# Designing a minibinder against an SCP2 domain

The target is an SCP2 domain-containing protein from Eubacteriales, and the sequence used here may be just one domain of it. The binding site lies toward the C-terminal end, where helical segments meet a short stretch of strand and neighboring loops.

Target sequence: MTYQEIFEKAKNIFMKSDVSGIQEKLAFQFDIVGEGEGIFYAEVKDGVLSVEPYEYYDRDAVFTCTAEVLFKIAEGKLDPVMAFTLGKLKVDGSIEKALKIKDMIRNAEE

Starting binder, a helical protein of 78 residues: SNWAGKSGRERAEVKHMMQLLTLLTLLIRDGDAESASRVFDYLERVFPEHPEFLRNPDFRAAKREVKALKAIHDAENN

The two are predicted to dock like this:
């Protein structure tokens, strides 16, 4: 997959999430490595989720993984805690804030 | 063992292990017995042989707390 295909798929999955219950600002950068490498950010601000193909300098955490790992996490097929534990997902920044990724992707498709 | 002179791979492994201790503490605080147990088992089993980390006070506290959380979880499910 190209970066643009990866970004569009990730955005489509994330935008299905109901984040209205998240009362704080959260900002995560995603650094995709390997095939289709590139970066994008996801932000929840005032209960609104935004996903854009840009850097986010004032982020709470940076997640680094392959596109495959990202999609498995976003689709609920891989627990992000275990992905991080096994080294498939790297985290730089606030571990406490990063753990809230579960709330950003906990969704709807079940 | 002193951190000076350790390889870049060994330093990265130690960093990851310390992040997992932080994560484990948060999972225990949140009462997630299953996730806390899985993270603890991983730390105990697959990290490099660094005996100084097995004697780490935070790791030893987490071991006791995971055991207590498992006991509460098991009692609630019986």
């Amino acid at each position: 997959m190209t970066y643009q295909e990866i970004f569009e798929k990730a955005k489509n999955i994330f935008m299905k999430s109901d984040v209205s219950g998240i009362q704080e600002k959260l900002a995560f950068q995603f650094d995709i490595v390997g095939e289709g490498e590139g970066i994008f950010y996801a932000e929840v601000k005032d209960g609104v989720l935004s996903v854009e193909p840009y850097e986010y300098y004032d982020r709470d955490a940076v997640f680094t993984c392959t596109a495959e790992v990202l999609f498995k996490i976003a689709e609920g097929k891989l627990d992000p805690v275990m992905a991080f534990t096994l080294g498939k997902l790297k985290v730089d920044g606030s571990i406490e804030k990063a753990l809230k990724i579960k709330d950003m992707i906990r969704n709807a498709e079940e | 063992s002193n951190w000076a002179g350790k390889s870049g791979r060994e330093r990265a492994e130690v960093k990851h292990m310390m992040q997992l201790l932080t994560l484990l503490t948060l999972l225990i605080r949140d009462g997630d017995a299953e996730s806390a147990s899985r993270v603890f088992d991983y730390l105990e089993r697959v990290f490099p042989e660094h005996p100084e980390f097995l004697r780490n006070p935070d790791f030893r506290a987490a071991k006791r707390e995971v055991k207590a959380l498992k006991a509460i979880h098991d009692a609630e499910n019986n």

Each round applies one or more swaps to the running best, which at first is the starting binder. All structures and binding effects described here are predicted by computation, and none has been measured.

## Round 1: L20H and L27G

Both swaps fall in the binder's first helix, where L20 rests against target F84 and T85, and L27 against target V81 and L99. The variant is predicted to underperform the running best by a wide margin.

H20 keeps its neighbors and adds a hydrogen bond to T85, but G27 has no side chain to reach the target. Lost nonpolar contact, a helix weakened by glycine and a partly buried polar ring could all contribute. Neither swap is kept.

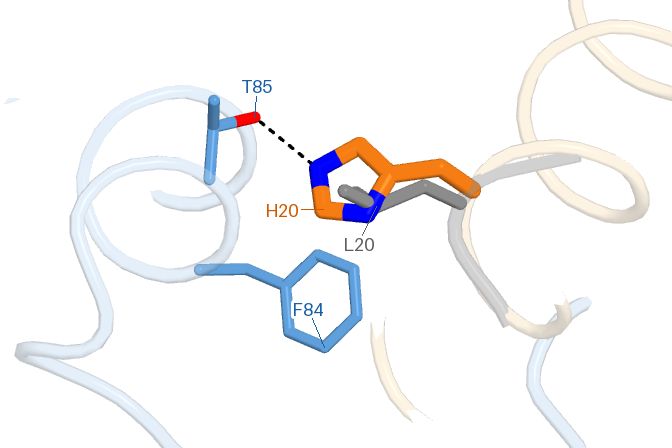
L20H beside target F84 and T85, with the old side chain in gray, the new one in orange and target residues in blue. Only one of the repeated predictions is pictured each time, with dashes for its possible hydrogen bonds; some don't hold up in repeat predictions, and the text doesn't count them.

## Round 2: H16F

Binder H16, in the first helix, lies against target F84 and donates hydrogen bonds to the backbone of F84 and T85. By the model's reckoning, H16F is a much weaker binder than the running best.

Phenylalanine still touches F84, but its ring has no hydrogen-bond donor. Histidine's value therefore seems to lie in satisfying the target backbone, and H16 stays.

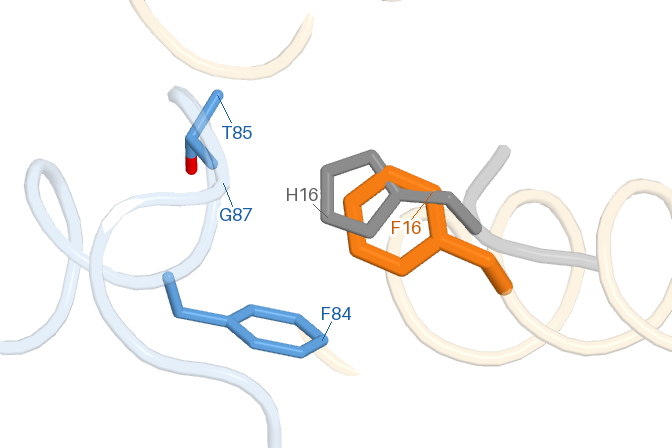
H16F with target F84, T85 and G87.

## Round 3: S7T

Binder S7 sits in a loop and has no lasting contact with the target. The modeled complex suggests that S7T leaves binding essentially unchanged.

Threonine is just as uninvolved, as suits a conservative swap outside the interface. Binder L27 slips away from target V81 at no evident cost. The swap is not carried forward.

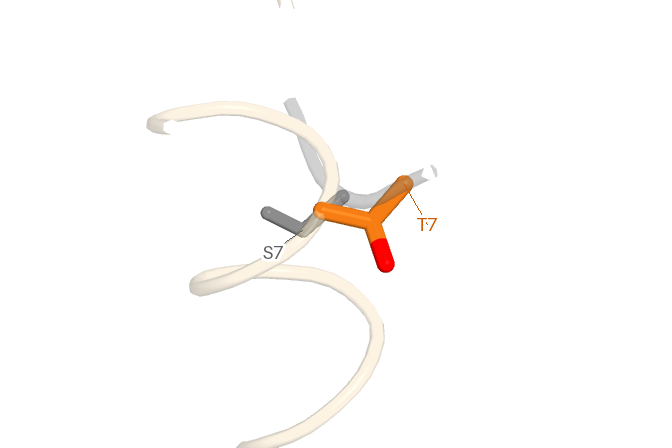
S7T, with no target residue near enough to draw.

## Round 4: G8P, Y42H, P48E and E76L

Of these binder residues, only Y42 in the second helix meets the target, at T85 and L86. G8 is in the first helix, P48 in the second and E76 in the fourth. When binding is computed, the result is a gain over the running best.

H42 gives up L86, stays against T85 and forms a hydrogen bond to its backbone. The other new residues remain off the interface. Proline often suits the start of a helix and strains later turns, so G8P and P48E may steady the fold, although no single swap can be credited. All four enter the running best.

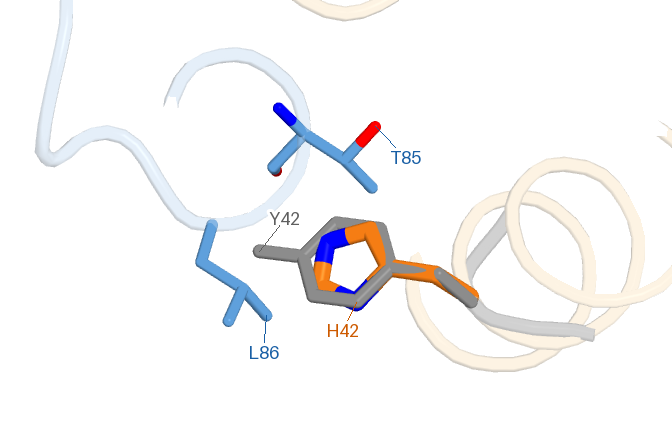
Y42H next to target T85 and L86.

## Round 5: K15R, L26F, L27F and R38E

In the running best, binder K15 forms a salt bridge with target D92. Further along the first helix, L26 covers target I95 and E96, and L27 grazes V81. R38, in the second helix, leans on target M82. Taken together, the swaps amount to a large predicted loss for binding.

R15 loses the bridge despite keeping the charge. F26 and E38 retain their partners and F27 reaches V81 and L99, but binder T22 parts from target I95. The bulkier rings may disturb how the helix sits, though the cause cannot be isolated. The set is dropped.

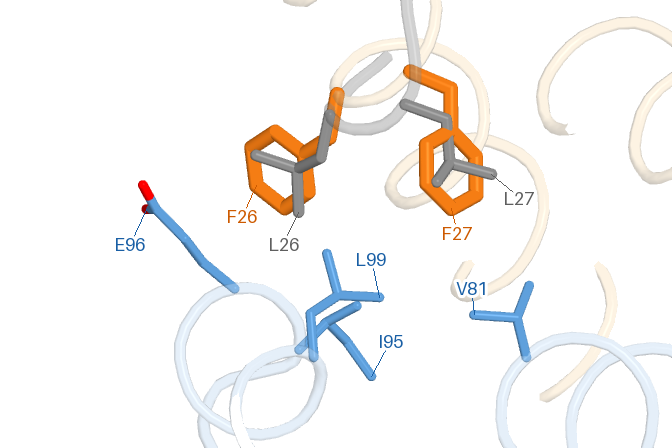
L26F and L27F among target V81, I95, E96 and L99.

## Round 6: M18L

Binder M18 belongs to the first helix but makes no steady contact with the target. The prediction marks M18L as probably neutral.

Leucine makes no contact either, and it resembles methionine in size and helix preference, which may explain the indifference. M18 remains.

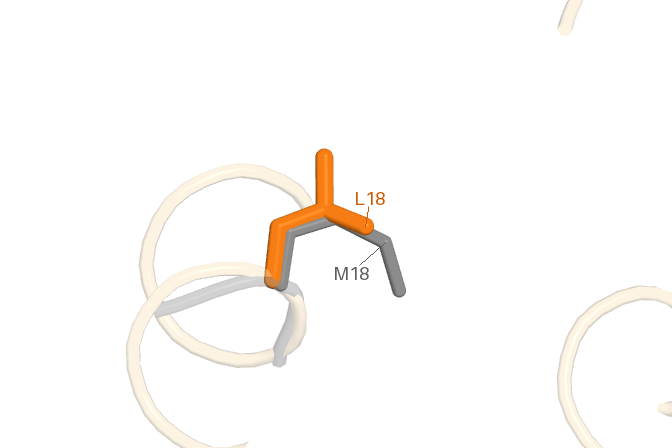
M18L, with no target residue in range.

## Round 7: V39K

Binder V39, in the second helix, only brushes target V81 and T85. The binder carrying V39K is predicted to fall far short of the running best.

No reliable bound arrangement emerges, so the new contacts are unknown. A long, charged side chain plausibly cannot fit where a compact valine sits between the binder's body and the target. Valine is retained.

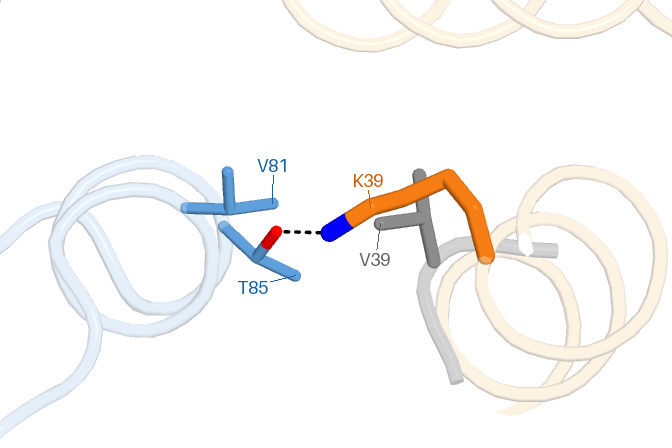
V39K near target V81 and T85.

## Round 8: L23Y and L26Q

These binder leucines lie a turn apart in the first helix, L23 against target F84 and L99, and L26 against target I95 and E96. The model rates the variant a far weaker binder than the running best.

It cannot place this binder with confidence. Tyrosine may crowd the middle of the interface, while glutamine brings a polar amide to the nonpolar I95. Either could be responsible, and both are discarded.

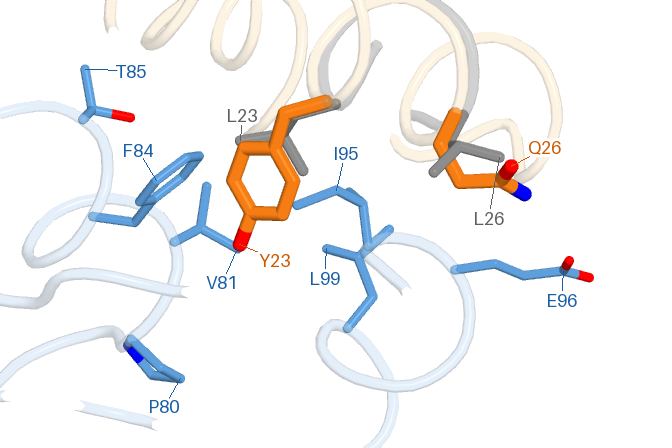
L23Y and L26Q with target residues including F84, I95, E96 and L99.

## Round 9: L20N, L26H, R29V and H42F

Binder L20 contacts target F84 and T85, L26 contacts I95 and E96, and R29 forms a salt bridge with E96. Binder H42 touches T85 and hydrogen-bonds to its backbone. The modeled complex suggests that these swaps greatly loosen binding.

N20 stays by F84 and hydrogen-bonds to T85, while H26 trades I95 for L99. V29 loses the salt bridge, and F42 touches T85 and L86 without a hydrogen bond. The likely problem is cumulative, with polar groups replacing leucines and nonpolar groups replacing polar partners. The running best stands.

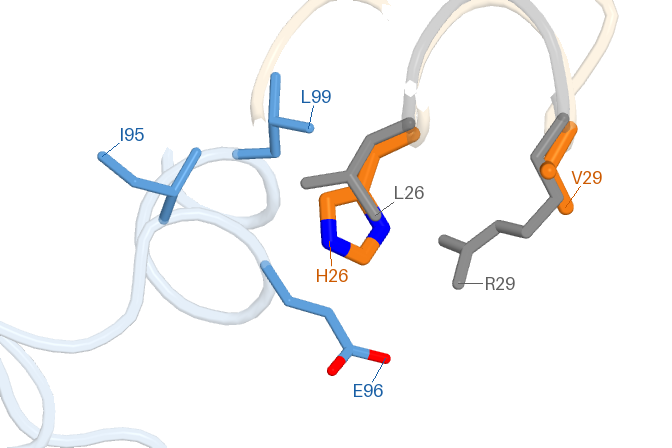
L26H and R29V facing target I95, E96 and L99.

## Round 10: E65G

Binder E65 lies in the fourth helix, away from the interface. Computed binding for E65G shows a gain over the running best.

G65 does not touch the target, but binder V39 now settles against target T85, and H42 against L86. A small rearrangement of the helices may be responsible. The explanation is uncertain, particularly since glycine usually destabilizes a helix. E65G joins the running best.

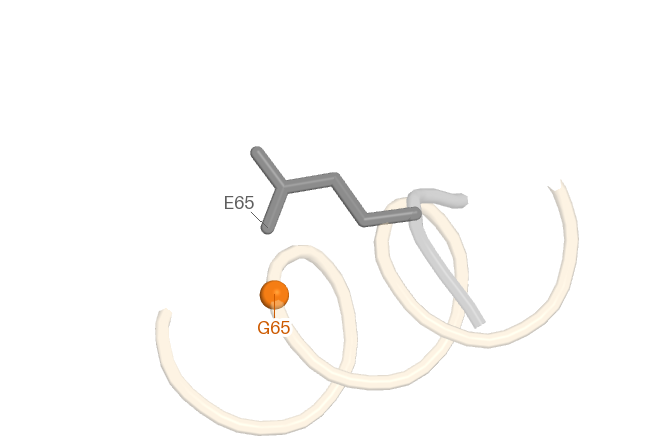
E65G, with the earlier binder laid onto the new pose and no target residue close enough to draw.

## Round 11: F53R and A62F

Binder F53 in the third helix and A62 in the fourth both lack steady contact with the target. On the computed evidence, the pair is a gain for binding.

Neither new residue reaches the target, and the contact between binder V39 and target T85 fades. The interface does not explain the gain, which may arise within the binder's own fold. Both swaps are carried forward.

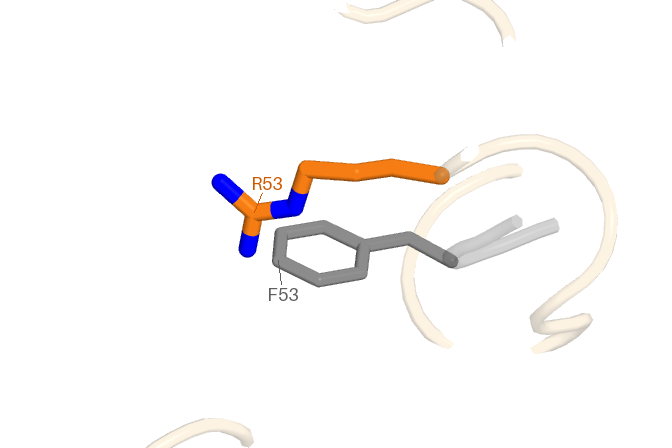
F53R, with no target residue nearby to draw.

## Round 12: Q19L, L26Y, L27M and R38H

Binder Q19, in the first helix, lies against target F84 and I95 and hydrogen-bonds to the backbone of V91. In the running best, L26 spans target I95, E96 and L99, L27 grazes V81 and L99, and R38 now forms a salt bridge with D79. The prediction marks this variant as probably a much worse binder.

L19 keeps the nonpolar contacts but cannot make the hydrogen bond. Y26 holds only E96, M27 touches V81, and H38 exchanges the bridge for contact with M82. Losing both the backbone bond and leucine's cover of I95 and L99 is a plausible cause. None of the swaps is kept.

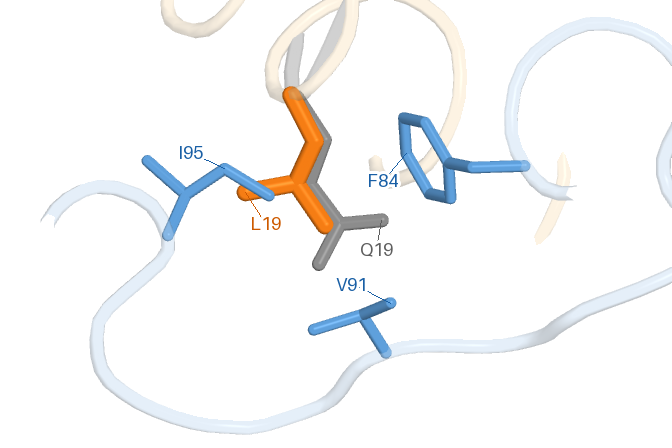
Q19L beside target F84, V91 and I95.

## Round 13: S37R and H42Y

In the binder's second helix, S37 is clear of the target, while H42 now nestles against target M82, T85 and L86. The variant is predicted to match the running best.

R37 stays off the interface, and Y42 touches the same residues as histidine. Either ring seems to serve here, which cautions against crediting Y42H alone for the gain in round 4. The running best is unchanged.

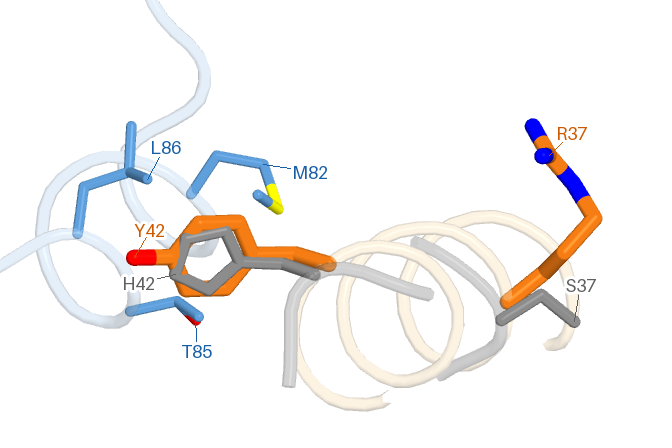
H42Y and S37R, with target M82, T85 and L86.

## Round 14: L26F and V39W

Binder L26 covers target I95, E96 and L99, and V39 lightly touches V81, M82 and T85. By the model's estimate, this variant binds far more weakly than the running best.

No trustworthy complex is obtained. F26 still allowed one in round 5, whereas V39K alone did not, so suspicion falls mainly on tryptophan overfilling position 39. Both swaps are set aside.

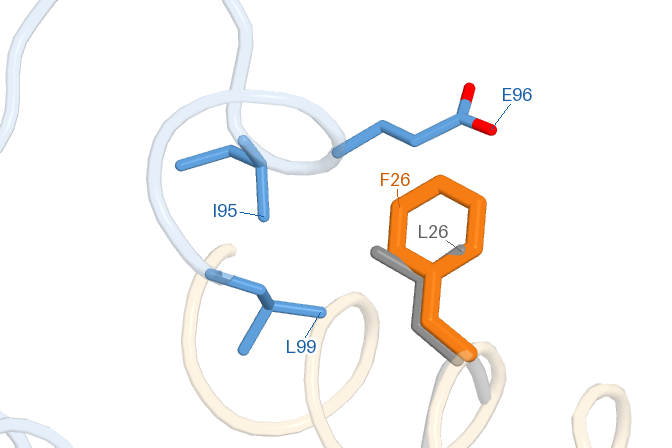
L26F near target I95, E96 and L99.

## Round 15: L20Y

Binder L20 again lies against target F84 and T85. The modeled complex suggests that L20Y loosens binding.

Y20 keeps these contacts, and both it and binder H42 gain hydrogen bonds to the T85 backbone. However, binder H16 loses its bond to the F84 backbone. As with histidine and asparagine at position 20, a new hydrogen bond brings no predicted gain, perhaps because a polar group fits poorly in this spot next to H16. Leucine stays.

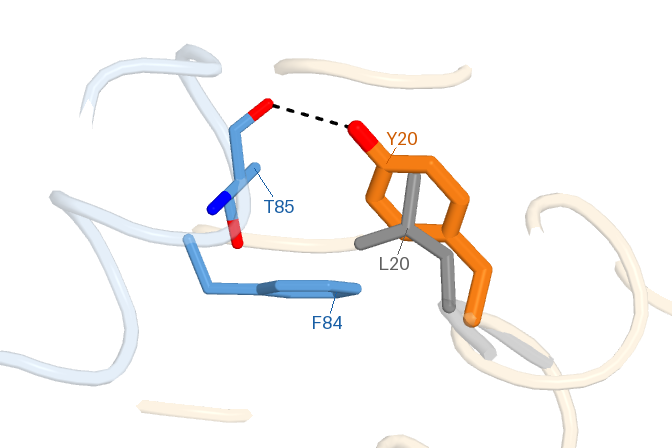
L20Y against target F84 and T85.

## Round 16: Q19A and R38I

Binder Q19 contacts target F84 and I95 and bonds to the V91 backbone, while R38 pairs with target D79. Predicted binding for the variant shows a loss relative to the running best.

A19 retains only F84, and I38 touches M82 in place of the salt bridge. Binder L27 moves closer to target L99. Both swaps remove a polar link, so this round cannot apportion the loss, and neither is adopted.

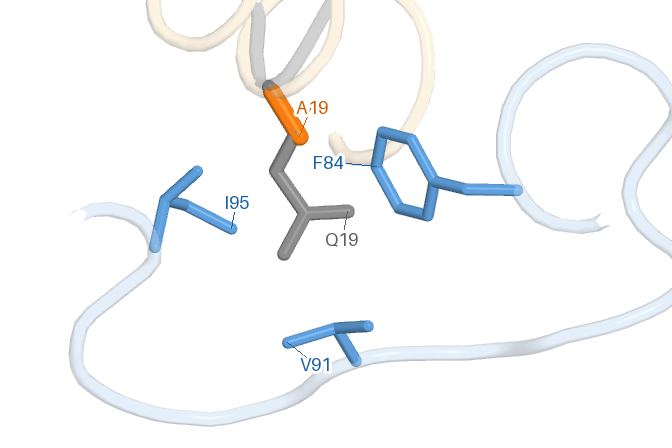
Q19A with target F84, V91 and I95.

## Round 17: L20I and R38A

Binder L20 sits on target F84 and T85, and R38 bridges to target D79. As far as the prediction can tell, the pair makes little difference to binding.

I20 only skims its neighbors, A38 just reaches M82, and binder H42 loses contact with T85. Another aliphatic residue thus seems acceptable at position 20. The D79 bridge appears dispensable, which points to Q19A as the likelier cause of the loss in round 16. The swaps are not retained.

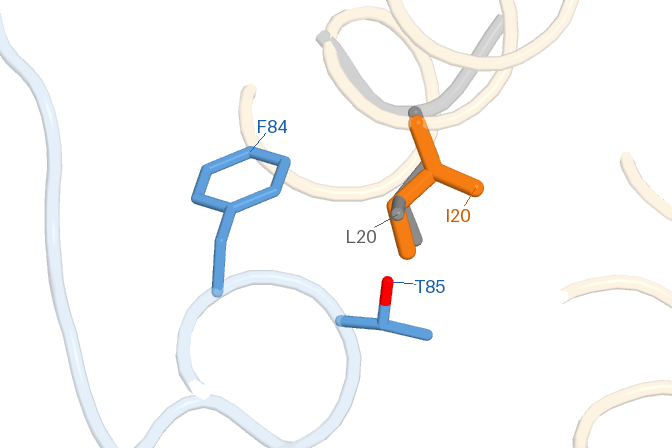
L20I beside target F84 and T85.

## The resulting design

The best design overall comes from round 11 and carries G8P, Y42H, P48E, F53R, A62F, E65G and E76L. It is predicted to bind far better than the starting binder, with a confidently modeled interface. Of the changed residues, only H42 contacts the target.

Final sequence: SNWAGKSPRERAEVKHMMQLLTLLTLLIRDGDAESASRVFDHLERVFEEHPERLRNPDFRAFKRGVKALKAIHDALNN

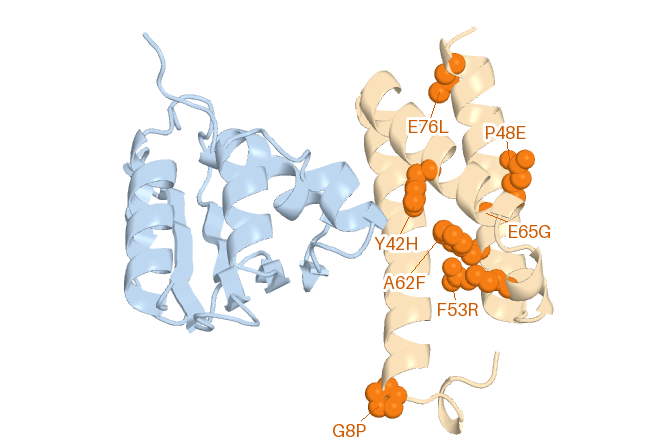
The final complex, with the target in pale blue, the binder in pale orange and side chains that differ from the start as orange spheres.

## What this target wants

The predictions favor a helix that lays aliphatic side chains across target F84, T85, I95 and L99. Binder L20, L23 and L26 provide this surface, with T22 alongside. Isoleucine appears tolerable at position 20, but variants with polar or aromatic residues at these leucine positions all fare worse in the models, mostly in combination with other swaps.

They also favor hydrogen bonds to the target backbone, from binder H16 to F84 and probably from Q19 to V91. Binder K15 and R29 add salt bridges to target D92 and E96, although neither is tested alone. The bridge from R38 to target D79 looks optional.

On the binder's second helix, the models prefer a compact valine at position 39 and accept histidine or tyrosine at position 42, against target M82, T85 and L86. The swaps to avoid are those that put charge or bulk at position 39, remove the donors at 16 and 19, or trade a well-fitted leucine for an extra hydrogen bond. With that interface preserved, positions away from the target are worth exploring, since every predicted gain includes swaps there.